The binder covers a mostly helical surface of an ArsR family transcriptional regulator from Haloprofundus, where a stretch near the start of the target chain lies alongside its C-terminal end.

Target sequence: MNGPTATNSPEATELDADEWNELFDALAVDRRRTVLLELVERGAPLSVDALAEAVFERHGPGADAPHAESTAGIECLRIELYHVDLPKLAAADLVAFDEETQRASATERTAASAELLDGLR

Starting design, an 88-residue minibinder: SSRMSHAEVRSLYDNFIKFLKSIPGLSPGSRRAIDDFDRFVDRAFDESDDPDAISVEDLEDFLERLEEGEDEDLVRAARKSIEIMRRR

A model of the two together, with the target as the first chain:
């Protein structure tokens, strides 16, 4: 008789210290959590533009900007995603980011971490 | 793969705490519990070179403190994070 064989998240047994630190550091930012959730739910690669639109739609304009759906706001998010957030997530193996095509997709690690993200609705 | 060092475990707890603090809409009680834990972690790792300076009982006490704050999403995220971290 085998003991309880629960299917635990694979990341719990496969990550080293640096990988755990990168995971928590990456997840500490709201827009990065939104990016990961979009990629997991879509199950397909998304462009940086599509991700920027999804982030803008979820978080809206800041309290200091009355311009809902501002093109400038989405462009700022696109720039930050391309230069900061997606490279950071890629370093943590939480996305596969192709800088030339400007597309990102979930990895096995993204899916394995989805349980944590679901608790943050 | 190697066991985590004192510095690596300390960094893990620092990043865990940063993650919890990033959760929006936390009650003042929850924020205080997290801040108190942050100071506890700093002290524990300052006073000991043991990577296991934070015990299972310390983590259970922290979770009980968070439950009093009534932020259910925070408690769920913290509990899951602790389960994951204990497998290191």
């Amino acid at each position: 008789m085998n003991g309880p064989t629960a299917t635990n998240s694979p990341e719990a047994t496969e990550l080293d210290a640096d990988e755990w630190n990168e995971l928590f550091d990456a997840l500490a930012v709201d827009r990065r959590r939104t990016v990961l959730l979009e990629l997991v739910e879509r199950g397909a690669p998304l462009s940086v533009d599509a991700l920027a639109e999804a982030v803008f739609e979820r978080h809206g304009p800041g309290a200091d900007a009355p311009h809902a759906e501002s093109t400038a706001g989405i462009e700022c998010l696109r720039i930050e995603l391309y230069h900061v957030d997606l490279p950071k997530l890629a370093a943590a193996d939480l996305v596969a980011f192709d800088e030339e095509t400007q597309r990102a997709s979930a990895t096995e690690r993204t899916a394995a971490s989805a349980e944590l993200l679901d608790g943050l609705r | 793969s190697s066991r985590m060092s004192h510095a690596e475990v300390r960094s893990l707890y620092d990043n865990f705490i940063k993650f919890l603090k990033s959760i929006p809409g936390l009650s003042p009680g929850s924020r205080r519990a997290i801040d108190d834990f942050d100071r506890f972690v700093d002290r524990a790792f300052d006073e000991s070179d043991d990577p296991d300076a934070i015990s299972v009982e310390d983590l259970e006490d922290f979770l009980e403190r968070l439950e009093e704050g009534e932020d259910e999403d925070l408690v769920r995220a913290a509990r899951k994070s602790i389960e994951i971290m204990r497998r290191r």

The binder's first helix runs along the target from Ala17 to Ala28 and reaches Arg33, while its fourth helix meets target Trp20, Phe24, Glu115 and Leu116. All structures here, and all verdicts on whether binding rises, falls or holds, are computed rather than measured. Each variant makes one edit to the best design so far and is compared with it.

## Ser11Asn

Will Ser11Asn let the binder engage the target more strongly?

Prediction: No, about as strongly. Ser11, in the binder's first helix, hydrogen-bonds to target Asn21, which the longer asparagine only grazes. Binder Lys80 also stops packing against target Glu115. Neither loss appears to cost much, and the starting design stays.

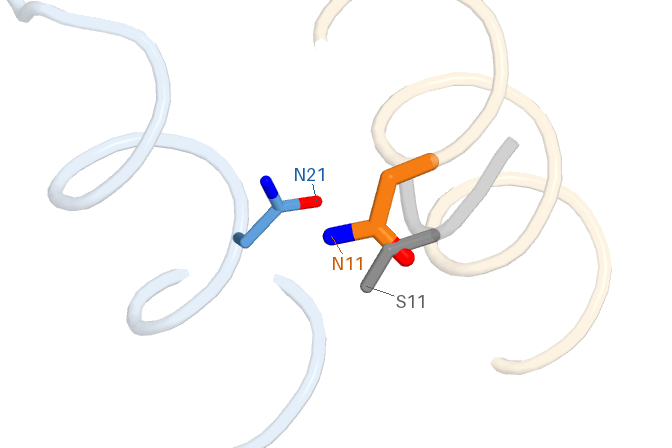
Ser11Asn beside target Asn21, with the old side chain gray, the new one orange and the target blue. In every panel, a dashed line is a polar contact in that particular model; the description keeps to bonds found in a majority of the models.

## Ser81Ile

Would you expect Ser81Ile to destabilise the binder–target complex?

Prediction: No, the complex is likely stabilised. In the binder's fourth helix, Ser81 rests against target Phe24, whereas isoleucine reaches both Phe24 and Leu116. A larger, nonpolar side chain probably suits these hydrophobic neighbours better than a hydroxyl does. Elsewhere, binder Asn15 gains contact with target Phe24 and binder Ala77 with target Leu120, while binder Lys18 leaves target Ala28. The edit is carried forward.

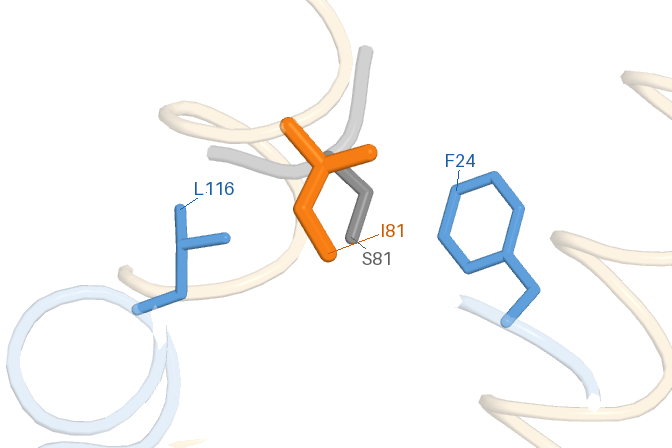
Ser81Ile with target Phe24 and Leu116.

## Phe16His

Good or bad for binding: Phe16His?

Prediction: Bad, by a wide margin. Phe16, in the binder's first helix, lies against target Phe24. With histidine, the binder cannot be placed reliably on the target, so its new contacts are unknown. The smaller, polar ring is presumably a poor substitute in a hydrophobic contact. Phe16 stays.

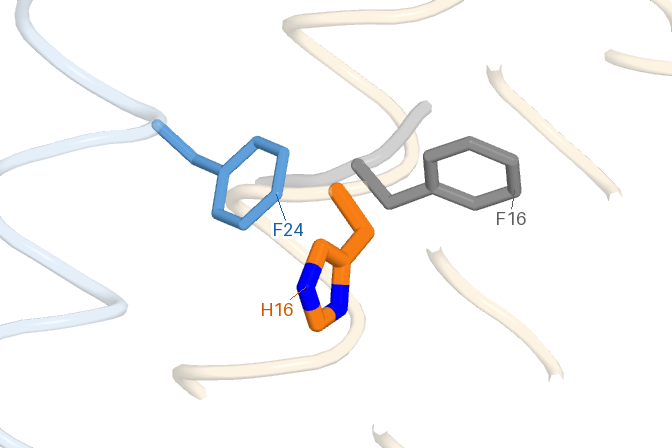
Phe16His next to target Phe24.

## Glu70Gly

Will Glu70Gly give the binder a stronger hold on the target?

Prediction: No, about the same hold. This binder loop position makes no lasting contact with the target as either glutamate or glycine, which may be why removing the side chain matters little. Binder Pro24 gains a contact with target Arg121, but the edit is not kept.

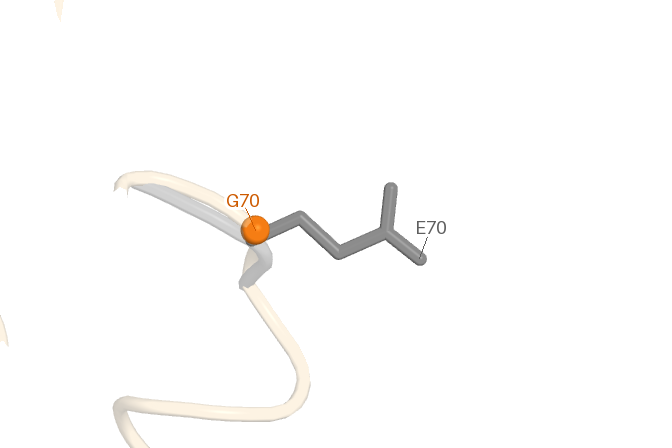
Glu70Gly, with no target residue near enough to be drawn.

## Ile84Gly

Would you expect Ile84Gly to make the complex less stable?

Prediction: No, it likely becomes more stable. Ile84, in the binder's fourth helix, sits against target Trp20. Glycine only brushes target Ala12 and Trp20, and binder Ile81 now meets the tryptophan. Removing a branched side chain may let the helix settle differently against that ring.

The gain comes despite losing the hydrogen bond from binder Ser11 to target Asn21, the salt bridge from binder Lys18 to target Asp25, and the packing of binder Ala77 against target Leu120. The best design so far is now Ser81Ile + Ile84Gly.

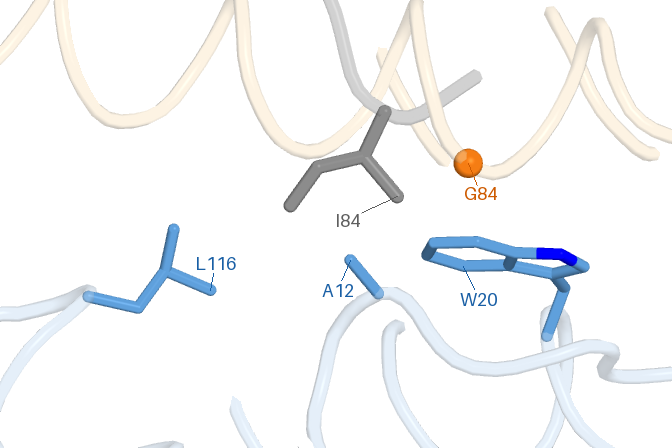
Ile84Gly among target Ala12, Trp20 and Leu116.

## Phe19Tyr

Good or bad for binding: Phe19Tyr?

Prediction: Very bad. Phe19, in the binder's first helix, nestles among target Phe24, Leu27 and Leu117. The tyrosine variant yields no trustworthy model of the complex. Tyrosine adds only a hydroxyl, which suggests that this hydrophobic patch has no room or no hydrogen-bonding partner for a polar group. The edit is dropped.

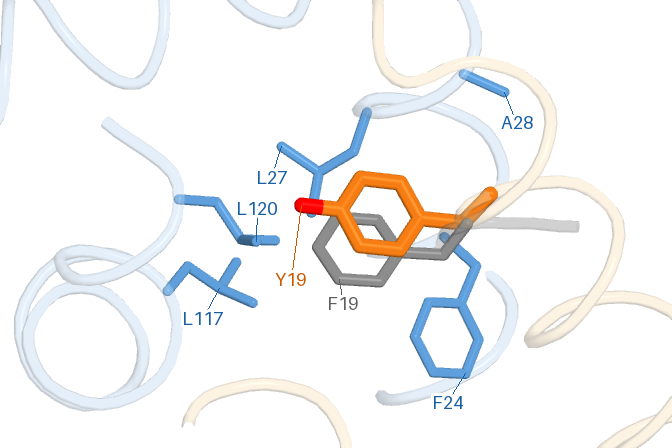
Phe19Tyr with target Phe24, Leu27, Ala28, Leu117 and Leu120.

## Asp73Leu

Will Asp73Leu let the binder engage the target more strongly?

Prediction: No, far less strongly. At this position in the binder's fourth helix, aspartate and leucine both lie against target Gly119, and the variant restores the packing of binder Ala77 against target Leu120. These contacts do not explain the large drop. Asp73 stays.

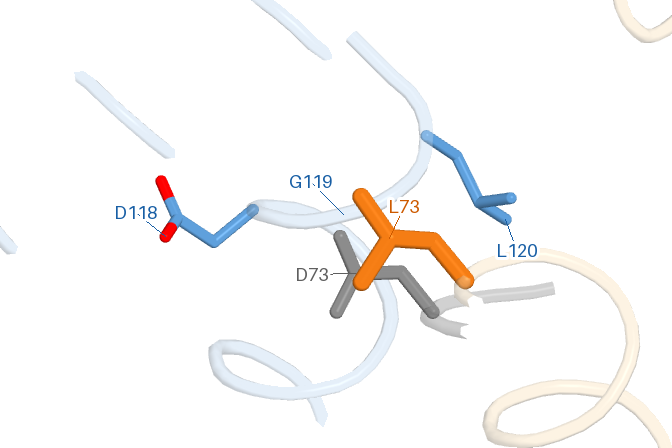
Asp73Leu beside target Asp118, Gly119 and Leu120.

## Arg88Gln

Would you expect Arg88Gln to destabilise the complex?

Prediction: No, its stability likely stays the same. Arg88, the binder's last residue, rests against target Asp16. Glutamine keeps that contact and adds a hydrogen bond to the backbone of target Leu15. Such a bond may gain little at a chain end, where water can compete for both partners. The edit is not kept.

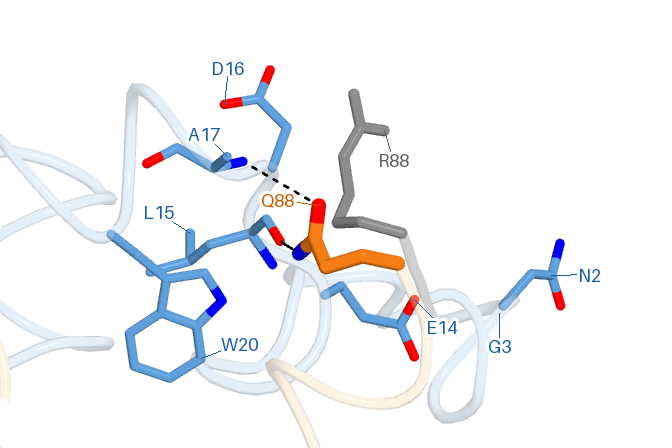
Arg88Gln near target Leu15, Asp16, Ala17 and Trp20.

## Gly84Leu

Good or bad for binding: Gly84Leu?

Prediction: Neither good nor bad. Leucine packs against target Trp20, which glycine only skims, but binder Ile81 loses its own contact with that ring. Binder Glu8 meets target Ala17, and binder Ser11 regains its hydrogen bond to target Asn21. One way of covering the tryptophan seems to replace another. Gly84 stays.

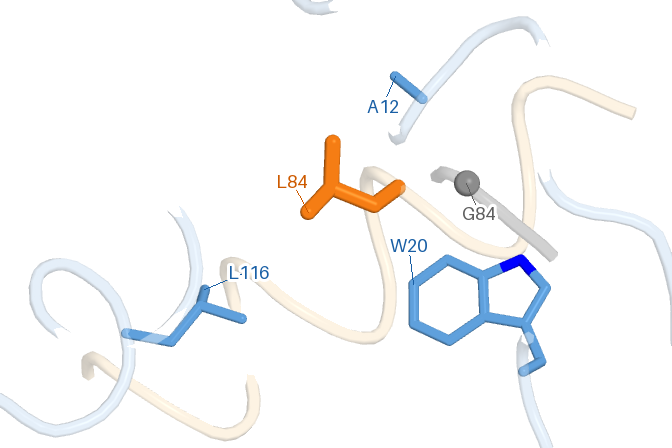
Gly84Leu with target Ala12, Trp20 and Leu116.

## Arg88His

Will Arg88His tighten the binder's grip on the target?

Prediction: No, the grip is about the same. Histidine at the binder's end lies against target Asp16, as arginine does, and finds no new partner. Since histidine is mostly uncharged, arginine's positive charge appears dispensable here. The best design so far is unchanged.

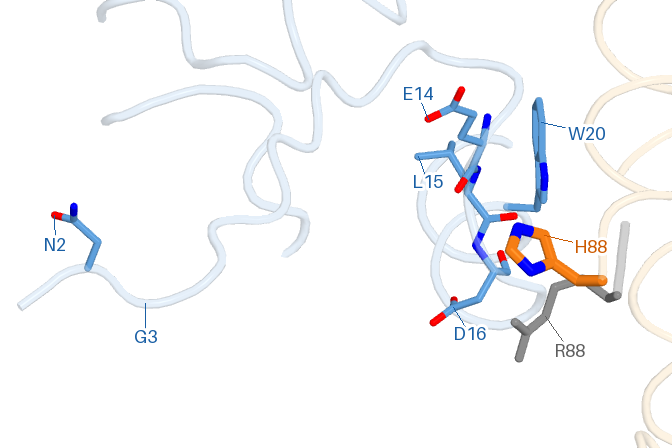
Arg88His near target Leu15, Asp16 and Trp20.

## Gly84Tyr

Would you expect Gly84Tyr to destabilise the binder–target complex?

Prediction: Yes, the complex is likely destabilised. Tyrosine makes fuller contact with target Trp20 than glycine does, with no other contacts changing elsewhere. Its bulky, rigid ring may be awkward to fit between the binder's fourth helix and the target, though the contacts alone do not show this. The edit is dropped.

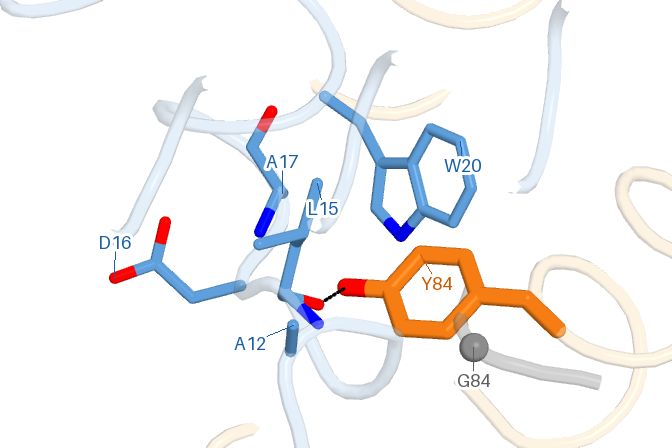
Gly84Tyr with target Ala12, Leu15, Asp16, Ala17 and Trp20.

## Ser1Met

Good or bad for binding: Ser1Met?

Prediction: Neither. The binder's first residue has no settled contact with the target, whether it is serine or methionine. A hydrophobic side chain presumably offers little without a surface to rest on. Ser1 stays.

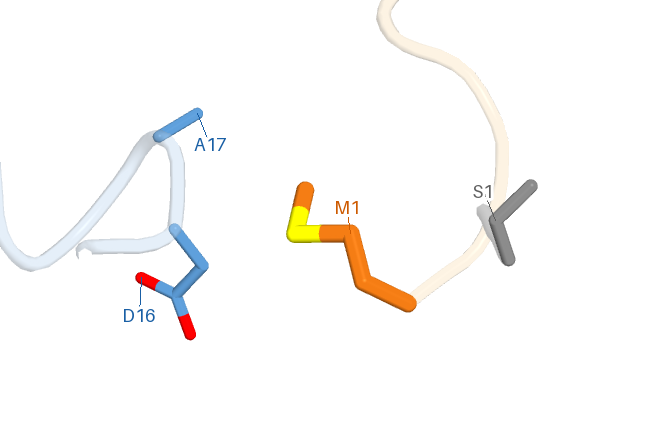
Ser1Met with target Asp16 and Ala17, the old binder overlaid on the new pose.

## Phe19His

Will Phe19His let the binder engage the target more strongly?

Prediction: No, far less strongly. Binder Phe19 contacts target Phe24, Leu27 and Leu117, but with histidine no dependable bound arrangement emerges. A larger ring and a smaller one have now both fared badly here, so the polarity they share is a likelier cause than size alone. Phe19 is retained.

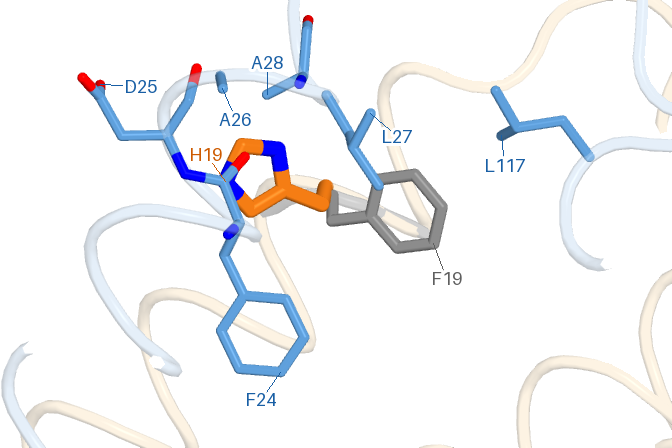
Phe19His overlaid on the earlier design's pose, near target Phe24, Leu27, Ala28 and Leu117.

## Gly84Val

Would you expect Gly84Val to make the complex less stable?

Prediction: Yes, it likely becomes less stable. Valine presses against target Ala12 and Trp20, which glycine hardly reaches, while binder Ile81 loses the tryptophan. Binder Glu8, Ser11 and Lys18 regain their links to target Ala17, Asn21 and Asp25, respectively, yet these do not compensate. Gly84 stays.

The lost Ile81 contact cannot be the whole reason, because leucine loses it at no apparent cost. Valine, like the original isoleucine, branches right next to the backbone, a shape that may fit poorly at this spot.

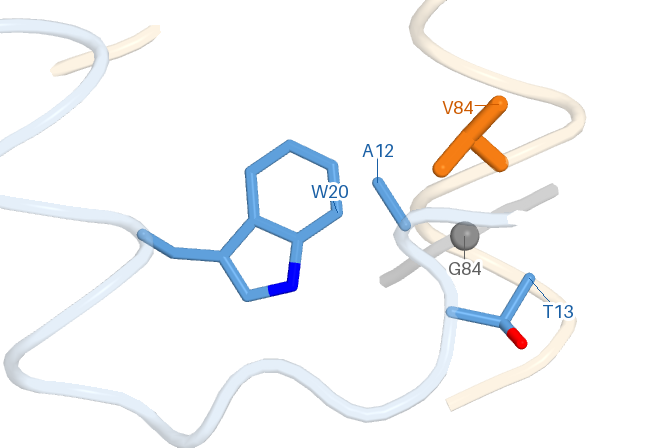
Gly84Val beside target Ala12, Thr13 and Trp20.

## Asp73Gly

Good or bad for binding: Asp73Gly?

Prediction: Neither good nor bad. Binder Asp73 lies against target Gly119, whereas glycine only grazes Gly119 and Leu120. Binder Pro24 also picks up target Asp30. The aspartate seems unnecessary, so the earlier drop with leucine probably reflects what leucine adds more than the missing charge. The edit is not kept.

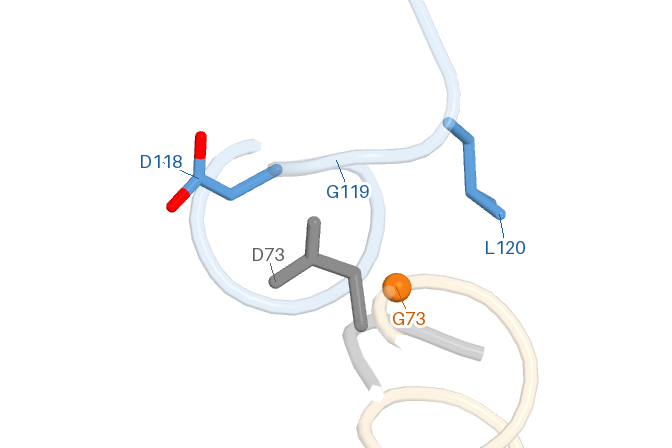
Asp73Gly with target Asp118, Gly119 and Leu120.

## Ala77Glu

Will Ala77Glu give the binder a stronger hold on the target?

Prediction: No, a much weaker one. Ala77, in the binder's fourth helix, lightly touches target Leu116 and Leu120. Glutamate pushes against both, and binder Lys80 loses its contact with target Leu116. The likely cost is placing a charged group, which prefers water, against two hydrophobic side chains. Ala77 stays.

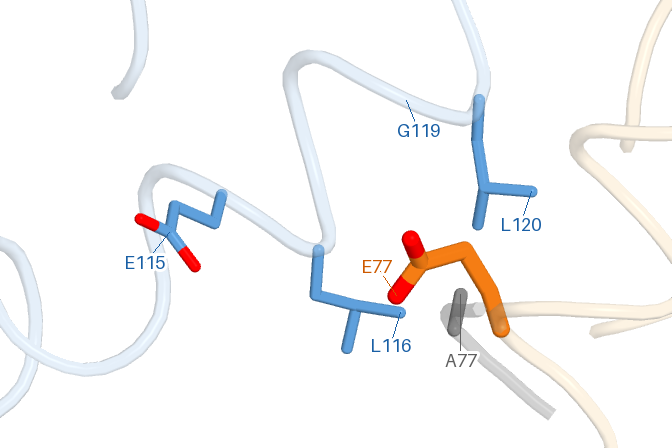
Ala77Glu among target Glu115, Leu116, Gly119 and Leu120.

## Arg88Met

Would you expect Arg88Met to destabilise the binder–target complex?

Prediction: No, the complex is likely stabilised. Methionine at the binder's end keeps arginine's contact with target Asp16 and also reaches target Ala17 and Trp20. Glutamine and histidine replace the arginine without benefit, so the gain probably comes from laying a flexible, nonpolar chain over these extra partners. The edit is kept.

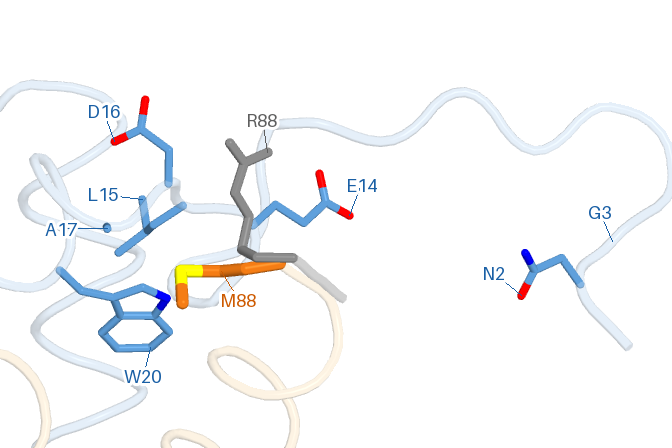
Arg88Met near target Leu15, Asp16, Ala17 and Trp20.

## What this target wants from a binder

The best design overall is Ser81Ile + Ile84Gly + Arg88Met. It is predicted to bind far better than the starting design, and its interface is modelled with confidence.

Final sequence: SSRMSHAEVRSLYDNFIKFLKSIPGLSPGSRRAIDDFDRFVDRAFDESDDPDAISVEDLEDFLERLEEGEDEDLVRAARKIIEGMRRM

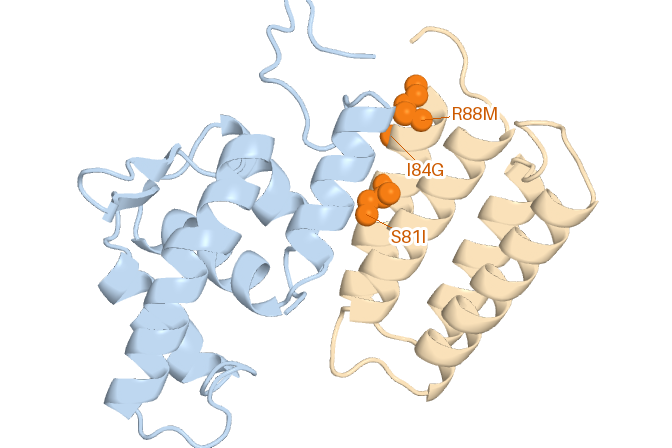
The whole final complex, with the target pale blue, the binder pale orange and the side chains changed by Ser81Ile + Ile84Gly + Arg88Met as orange spheres.

The predictions favor nonpolar cover for the target's hydrophobic surface at Trp20, Phe24, Leu27, Leu116, Leu117 and Leu120. On the binder, that means phenylalanine at 16 and 19, a hydrophobic side chain such as isoleucine at 81, and a flexible nonpolar one such as methionine at 88. Binder Leu12, Ile23 and Met85 add to this cover, and binder Asn15 and Ser22 hydrogen-bond to target Asn21 and Arg33, respectively, although no variant tests these positions.

Extra contact does not always improve predicted binding. Binder position 84 does best with glycine or leucine, and position 77 does far better with alanine than with glutamate. The edits tried at binder positions 1, 11 and 70 make little difference. The predictions favor a binder that avoids polar rings at 16 and 19, leucine at 73, a negative charge at 77, and isoleucine, valine or tyrosine at 84.